A binder at this site on the DUF3892 domain-containing protein from Bacillota faces a mixed chemical problem. Helix, strands and loops present nonpolar side chains alongside charged and hydrogen-bonding groups. Covering the former releases ordered water, whereas covering the latter costs energy unless the binder supplies suitable partners.

The target sequence is: MDPNKAIIQSVHYGDGGISAVQFQDGRVVDIANAIAMTEAGLIEDVNTGKNREGQKTLRSYPDGDPSNNLSNLPRF

The starting antibody Fv is: VH: QVQLVQSGAEVKKPGASVKVSCKGSGYNFAWHNIHWVRQAPGQRLEWIGEIFPLVANTKYNQKFKGRVTLTVDISASTAYMELSSLRSEDTAVYYCARAFFSKITGTRLDIWGQGTLVTVSS VL: DVVMTQSPLSLPVTPGEPASISCRSSQSLVDSNGNTYLNWYLQKPGQSPQLLIYGASNRDSGVPDRFSGSGSGTDFTLKISRVEAEDVGVYYCMQTIQSQLTFGQGTKVEIK

Structure prediction before any mutation:
Amino acid sequence: MDPNKAIIQSVHYGDGGISAVQFQDGRVVDIANAIAMTEAGLIEDVNTGKNREGQKTLRSYPDGDPSNNLSNLPRF
Amino acid sequence: QVQLVQSGAEVKKPGASVKVSCKGSGYNFAWHNIHWVRQAPGQRLEWIGEIFPLVANTKYNQKFKGRVTLTVDISASTAYMELSSLRSEDTAVYYCARAFFSKITGTRLDIWGQGTLVTVSS
Amino acid sequence: DVVMTQSPLSLPVTPGEPASISCRSSQSLVDSNGNTYLNWYLQKPGQSPQLLIYGASNRDSGVPDRFSGSGSGTDFTLKISRVEAEDVGVYYCMQTIQSQLTFGQGTKVEIK
């Protein structure tokens, strides 16, 4: 895998879904920065989408591996 | 030692622009937001905006809409704030600050630069 | 914008006496998980601000235990149990519930 890409270890949920992510190295960013990183290709196994209100969100790739789904990650 | 070192004082005329630099050292510069805060003489601290250097993601105080631009040079570990169309009301000390972010306790500005005085006078 | 209001704006103190500073926000600083997003900063004369308290009640590293923060919702208090000469300066509260950060007016603490 690209050594410059981050891997999400855990997620924090707020009022509108994921509000922050923690990477395997312990670093934490808010959802806006996580989305910007994803759009720059810096996070493994995620893409962006929009919720029903048209706001950008993080999405897992639909690859059939439940171990990397955002909803299955530990919460912090 | 984590520190932020800012460029020196500036004197400007109304209508000009100013660009203040903020060099970070002793930590991973790309992974911490840099905030900009100003303080006019005798006034409260006022937030200008923030930048996440890794991807140059910015947020601005709407009061400064269209007049402020935040940028970074990651290879130089330096953040920049440019304020255009200067007015006498923009006379202030301008600070950069490093943020620590926790969803449990929120954002805190744990390391501050020494400040840069910008004087706008005709 | 979340408006932050401090009182008093000027607080002359005698060394060794307690001091108390109030900060009120125009809306709750508590998120849906119960976390509180309120910081306190001290700006000593001629210096940059320095972090004292985060999350309403957590002291930053190296901050003496005579400083304590409390409160929830919209009402917050910073207390100094016994003021020392080095505690003079302007104290600011700041909210971080919104990305647009806002500060109180400041409370100037000085020795009388």

We consider a ranked series of variants, each made from the best design so far, the incumbent, and compared with it. All structures and effects on binding are computed rather than measured. Antibody residues are marked HC (heavy chain) or LC (light chain), and unmarked numbered residues belong to the target. Numbering runs sequentially along each chain.

In the starting model, HC Trp31 lies against Phe23, Arg27, Val29 and Met37. HC Asn33, HC Phe52, HC Leu54, HC Val55 and HC Asn57 meet the target helix, while HC Phe101 rests on the strands and HC Lys59 pairs with Asp30. HC Lys103 touches His12. LC Ser32 hydrogen-bonds to Asp15, and LC Asn33 to His12 and the backbone of Tyr13.

## Step 1: HC N28D

There is reason to expect that HC N28D makes binding stronger. In CDR-H1, HC Asn28 only grazes Arg27 on a target strand, whereas aspartate forms a salt bridge with it. Amide and carboxylate are nearly the same size, so the gain probably comes from complementary charge. This variant becomes the incumbent.

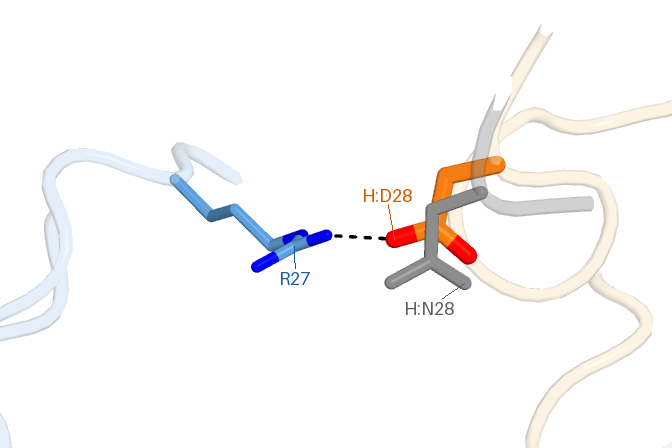
HC N28D is shown beside Arg27, with the old side chain in gray, the new one in orange and the target residue in blue. Only one of the repeated predictions is pictured each time, with dashes for its possible hydrogen bonds; the description keeps to bonds found in a majority of the models.

## Step 2: LC Y37F

Our model suggests that LC Y37F has little effect on recognition of the target. Neither ring makes a lasting target contact from this CDR-L1 position, so the hydroxyl appears dispensable. Elsewhere, HC Lys103 gains contact with Ala20, without evident benefit. The incumbent keeps its tyrosine.

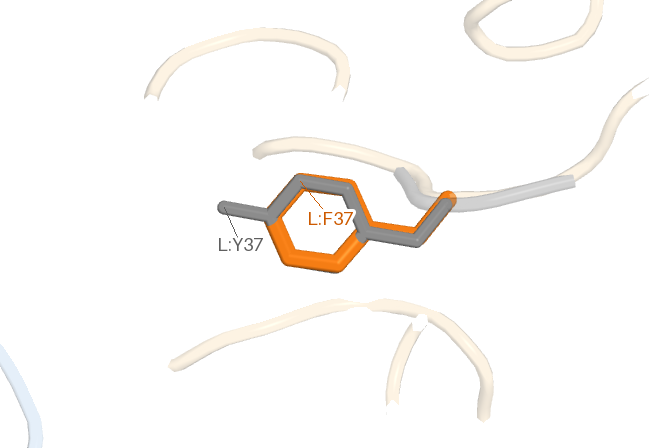
LC Y37F is shown with no target residue near enough to draw.

## Step 3: HC K103R

Our calculations indicate that HC K103R favors complex formation. In the incumbent, this CDR-H3 lysine lies against His12 and Phe76. Arginine preserves those contacts and adds a hydrogen bond to the Phe76 backbone, plausibly because its broad guanidinium group offers donors in more directions. The mutation is carried forward with HC N28D.

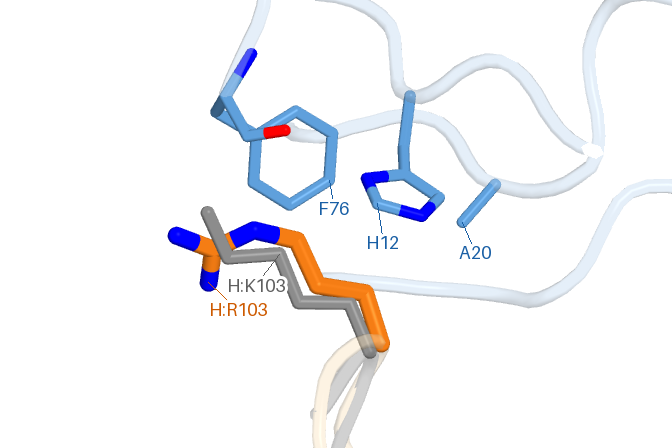
HC K103R is shown with His12, Ala20 and Phe76.

## Step 4: HC F101V

Predicted affinity is severely compromised by HC F101V. The phenylalanine in CDR-H3 spans Ala20, Val28, Val29 and Asp30, but valine reaches only Val28. HC Arg103 also loses its His12 contact and its hydrogen bond to Phe76, while gaining contact with Gln22. Valine is nonpolar but seems too small to cover this strand surface, and the incumbent stands.

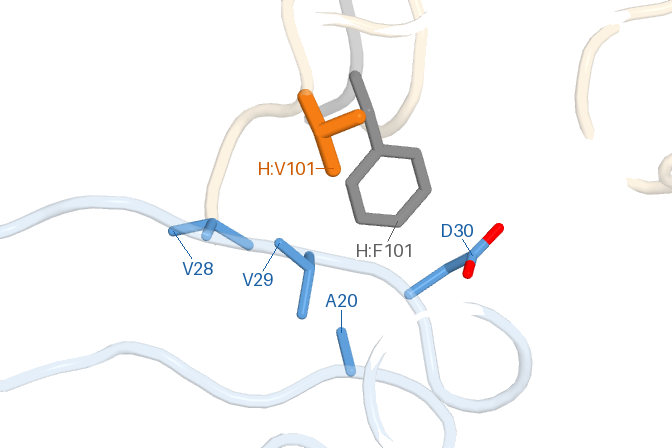
HC F101V is shown with Ala20, Val28, Val29 and Asp30.

## Step 5: HC W31I

HC W31I is expected to make binding much weaker. The indole of HC Trp31 links the strand residues Phe23, Arg27 and Val29 to Met37 on the helix. With isoleucine, the model finds no reliable binding arrangement, so new contacts cannot be assigned. A compact, branched side chain presumably cannot replace so broad a ring system. Tryptophan is retained.

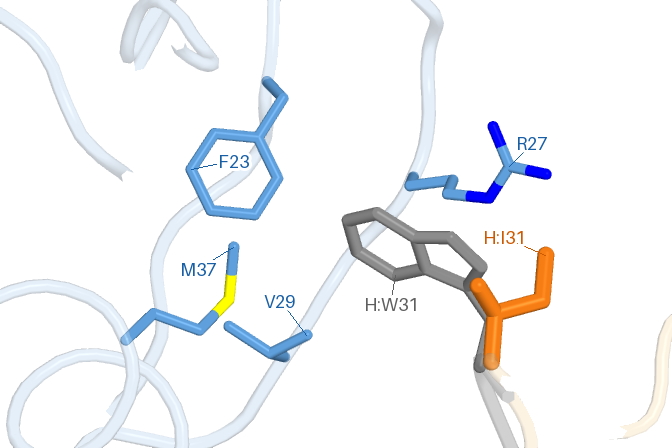
HC W31I is superimposed on the incumbent's pose, with Phe23, Arg27, Val29 and Met37.

## Step 6: HC D28P

Our model suggests that HC D28P hinders recognition. The salt bridge to Arg27 gives way to a glancing contact. Proline also restricts the backbone, but loss of the negative charge is the simplest explanation, consistent with step 1. Aspartate stays.

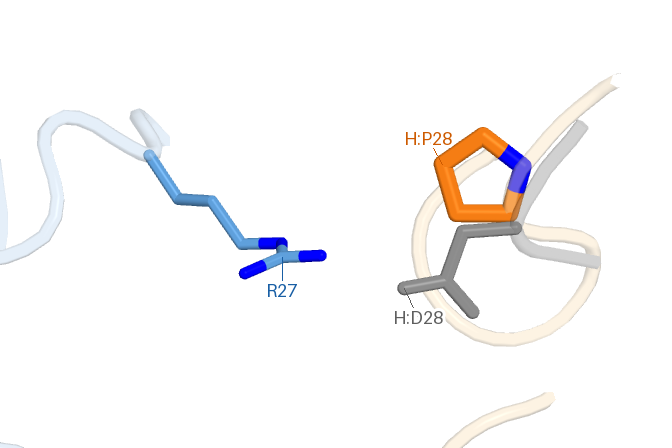
HC D28P is shown beside Arg27.

## Step 7: HC D28G

By our calculations, HC D28G disfavors complex formation. Glycine gives up the salt bridge and has no persistent target contact, and the hydrogen bond from HC Arg103 to Phe76 also disappears. Flexible glycine, rigid proline and neutral asparagine all fall short of aspartate, which points to charge more than to backbone mobility. The incumbent is unchanged.

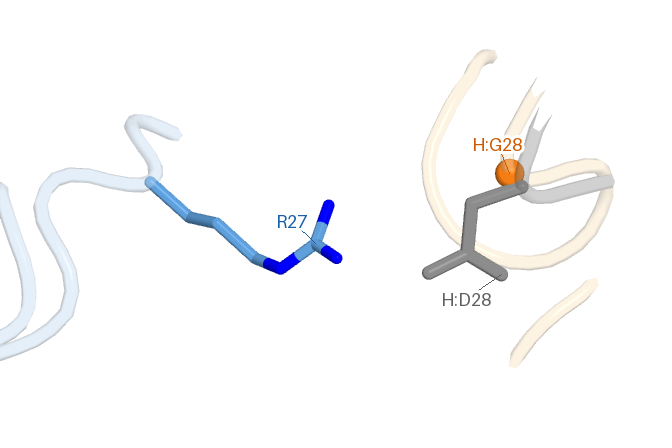
HC D28G is shown beside Arg27.

## Step 8: HC W31K

For HC W31K, computed affinity is greatly reduced. The variant cannot be placed on the target with confidence, so what replaces the tryptophan contacts is uncertain. Lysine lacks a flat aromatic face and would bring positive charge near Arg27 and the nonpolar Phe23, Val29 and Met37. Since uncharged isoleucine also fares badly, repulsion is unlikely to be the whole explanation. The mutation is set aside.

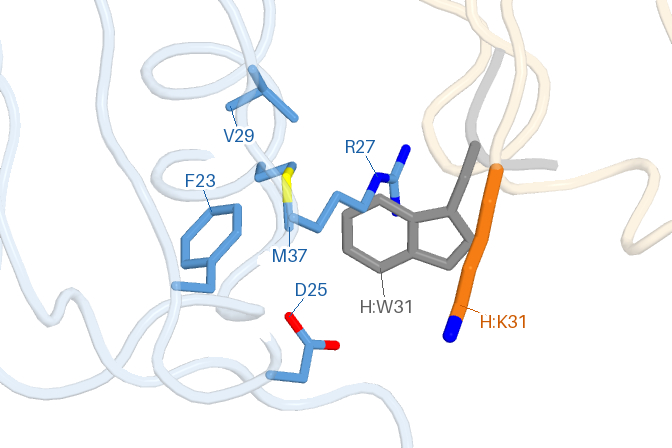
HC W31K is shown with Phe23, Asp25, Arg27, Val29 and Met37.

## Step 9: HC V55D

There is reason to expect far weaker binding with HC V55D. Valine in CDR-H2 sits against Ala36 and Met37 on the helix, whereas the aspartate variant yields no trustworthy pose. A likely cause is the cost of stripping water from a carboxylate beside side chains that offer it no polar partner. The incumbent keeps valine.

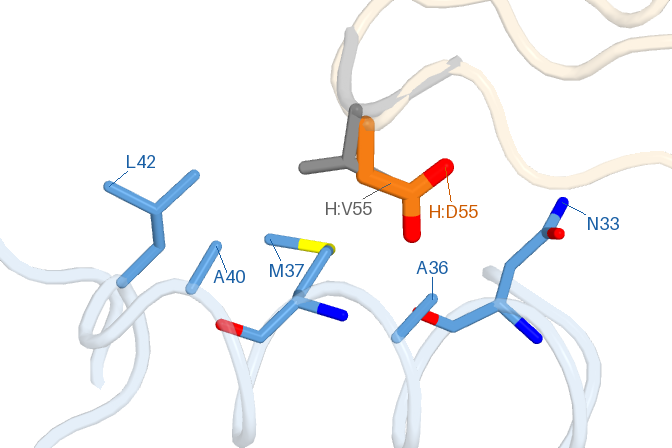
HC V55D is superimposed on the incumbent's pose, with target Asn33, Ala36, Met37, Ala40 and Leu42.

## Step 10: HC N33T

In our model, HC N33T impairs recognition. HC Asn33 in CDR-H1 hydrogen-bonds to the identically numbered Asn33 of the target helix, which threonine merely brushes. Its hydroxyl probably lies too close to the backbone to stand in for the amide. HC Arg103 also loses its hydrogen bond to Phe76. The salt bridge from HC Lys59 to Asp30, absent in the incumbent, returns but does not compensate, so asparagine stays.

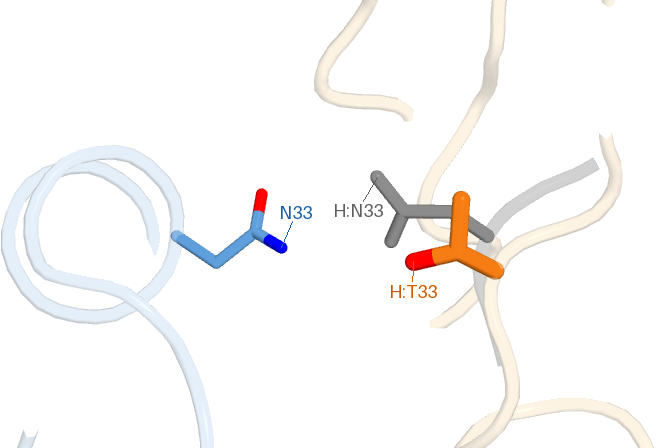
HC N33T is shown beside target Asn33.

## Step 11: HC F101Y

Our calculations indicate that HC F101Y is roughly neutral toward complex formation. Tyrosine covers Ala20, Val28, Val29 and Asp30 just as phenylalanine does. Together with step 4, this suggests that the ring does the work and the hydroxyl is simply tolerated. The incumbent retains phenylalanine.

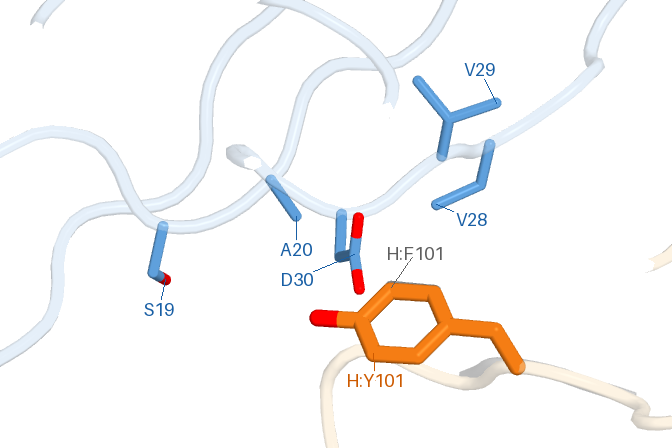
HC F101Y is shown with Ser19, Ala20, Val28, Val29 and Asp30.

## Step 12: HC L54Y

Predicted affinity is essentially unaltered by HC L54Y. At this CDR-H2 position, leucine and tyrosine both lie against Met37 and the loop residue Leu42. There appears to be room for a larger side chain, but the ring finds no additional partner. Leucine remains.

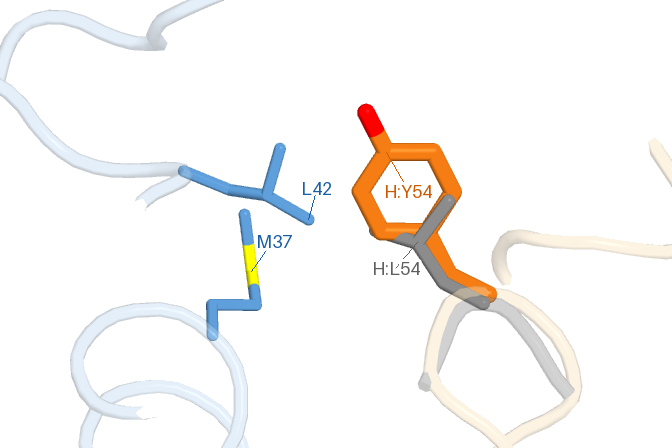
HC L54Y is shown with Met37 and Leu42.

## Step 13: HC H32D

HC H32D is expected to weaken binding. Neither histidine nor aspartate consistently touches the target, so direct contacts do not explain the result. Elsewhere, HC Arg103 loses its hydrogen bond to Phe76 and gains contact with Ala20, while HC Lys59 pairs with Asp30. An indirect effect on the shape of CDR-H1 is possible but unproven. The incumbent stands.

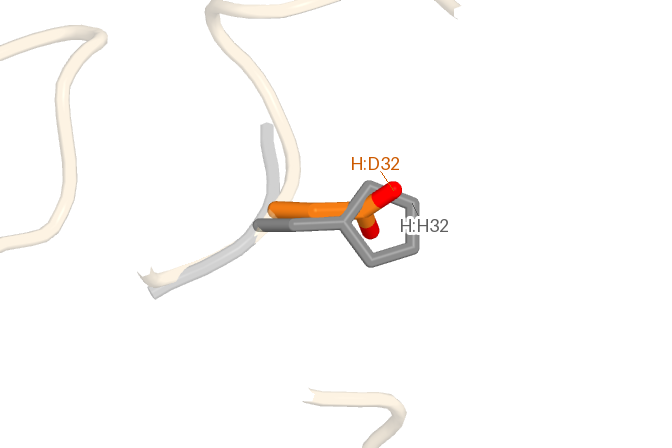
HC H32D is shown with no target residue near enough to draw.

## Step 14: HC W31Y

Our model suggests that HC W31Y hinders recognition. Tyrosine keeps the contact with Arg27 but loses those with Phe23, Val29 and Met37. The penalty is smaller than for isoleucine or lysine, suggesting that an aromatic ring does part of the job, while the larger indole is needed to reach the nonpolar patch. Tryptophan stays.

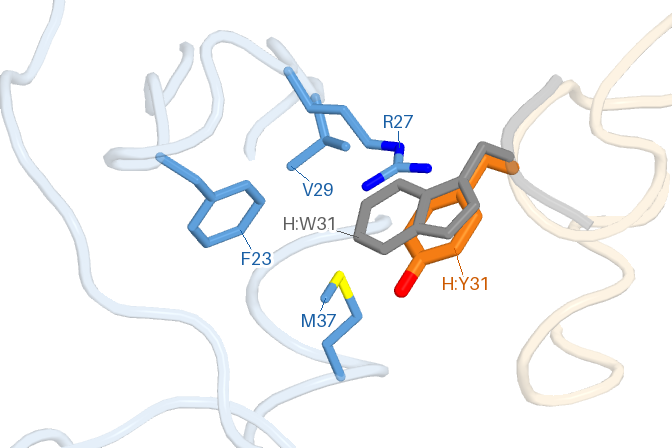
HC W31Y is shown with Phe23, Arg27, Val29 and Met37.

## Step 15: HC R103P

Our calculations indicate that HC R103P favors complex formation. Proline gives up the hydrogen bond to the Phe76 backbone, yet still lies against His12 and Phe76 and adds contact with Ala20. Neither that bond nor a positive charge therefore seems essential. The compact ring may fit more snugly than lysine or arginine, and may steady CDR-H3 in its bound shape. This variant becomes the incumbent.

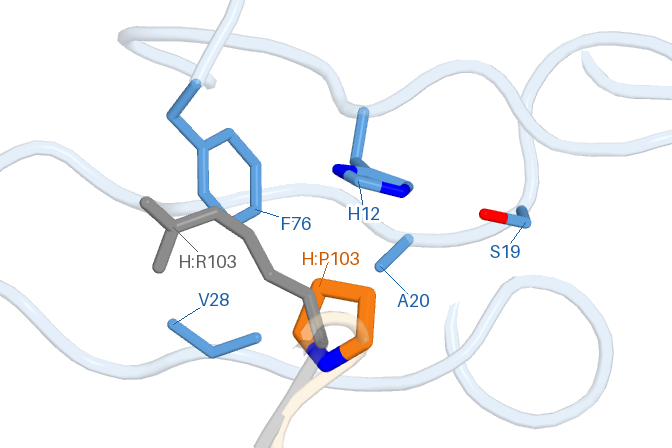
HC R103P is shown with His12, Ser19, Ala20, Val28 and Phe76.

## What the predictions favor

The best design of the series is HC N28D/R103P. Its interface is modelled with confidence, and it is predicted to bind far better than the starting Fv.

Its sequence is: VH: QVQLVQSGAEVKKPGASVKVSCKGSGYDFAWHNIHWVRQAPGQRLEWIGEIFPLVANTKYNQKFKGRVTLTVDISASTAYMELSSLRSEDTAVYYCARAFFSPITGTRLDIWGQGTLVTVSS VL: DVVMTQSPLSLPVTPGEPASISCRSSQSLVDSNGNTYLNWYLQKPGQSPQLLIYGASNRDSGVPDRFSGSGSGTDFTLKISRVEAEDVGVYYCMQTIQSQLTFGQGTKVEIK

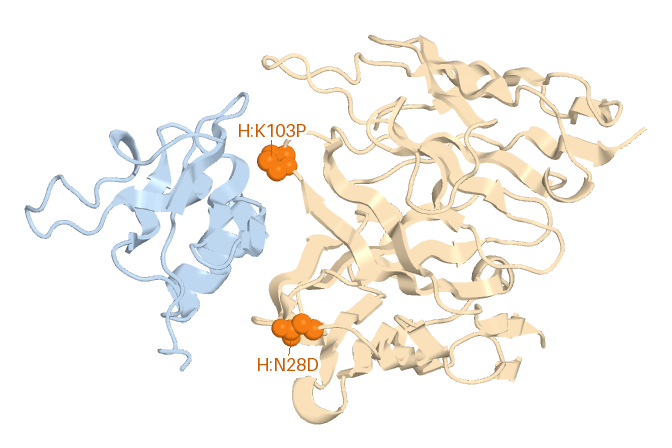
The final complex is shown with the target in pale blue, the binder in pale orange and the side chains that differ from the start as orange spheres.

The predictions favor an interface built on broad aromatic side chains: tryptophan at HC 31, spanning strand and helix, and phenylalanine or tyrosine at HC 101, covering the strands. Nonpolar contact continues along the helix through HC Val55, with either leucine or tyrosine acceptable at HC 54. Around this core, they favor aspartate at HC 28 opposite Arg27, asparagine at HC 33 opposite target Asn33, and proline at HC 103 against His12, Ala20 and Phe76. HC Phe52, HC Asn57, LC Ser32 and LC Asn33 keep their starting contacts, although no mutation tests their importance.

The changes to avoid most are replacing the ring at HC 31 or HC 101 with a smaller, nonaromatic side chain and placing a carboxylate at HC 55. The models also penalize tyrosine at HC 31, loss of the charge at HC 28, threonine at HC 33 and aspartate at HC 32. Among the positions tried, added negative charge is predicted to help only where the target offers a positive partner.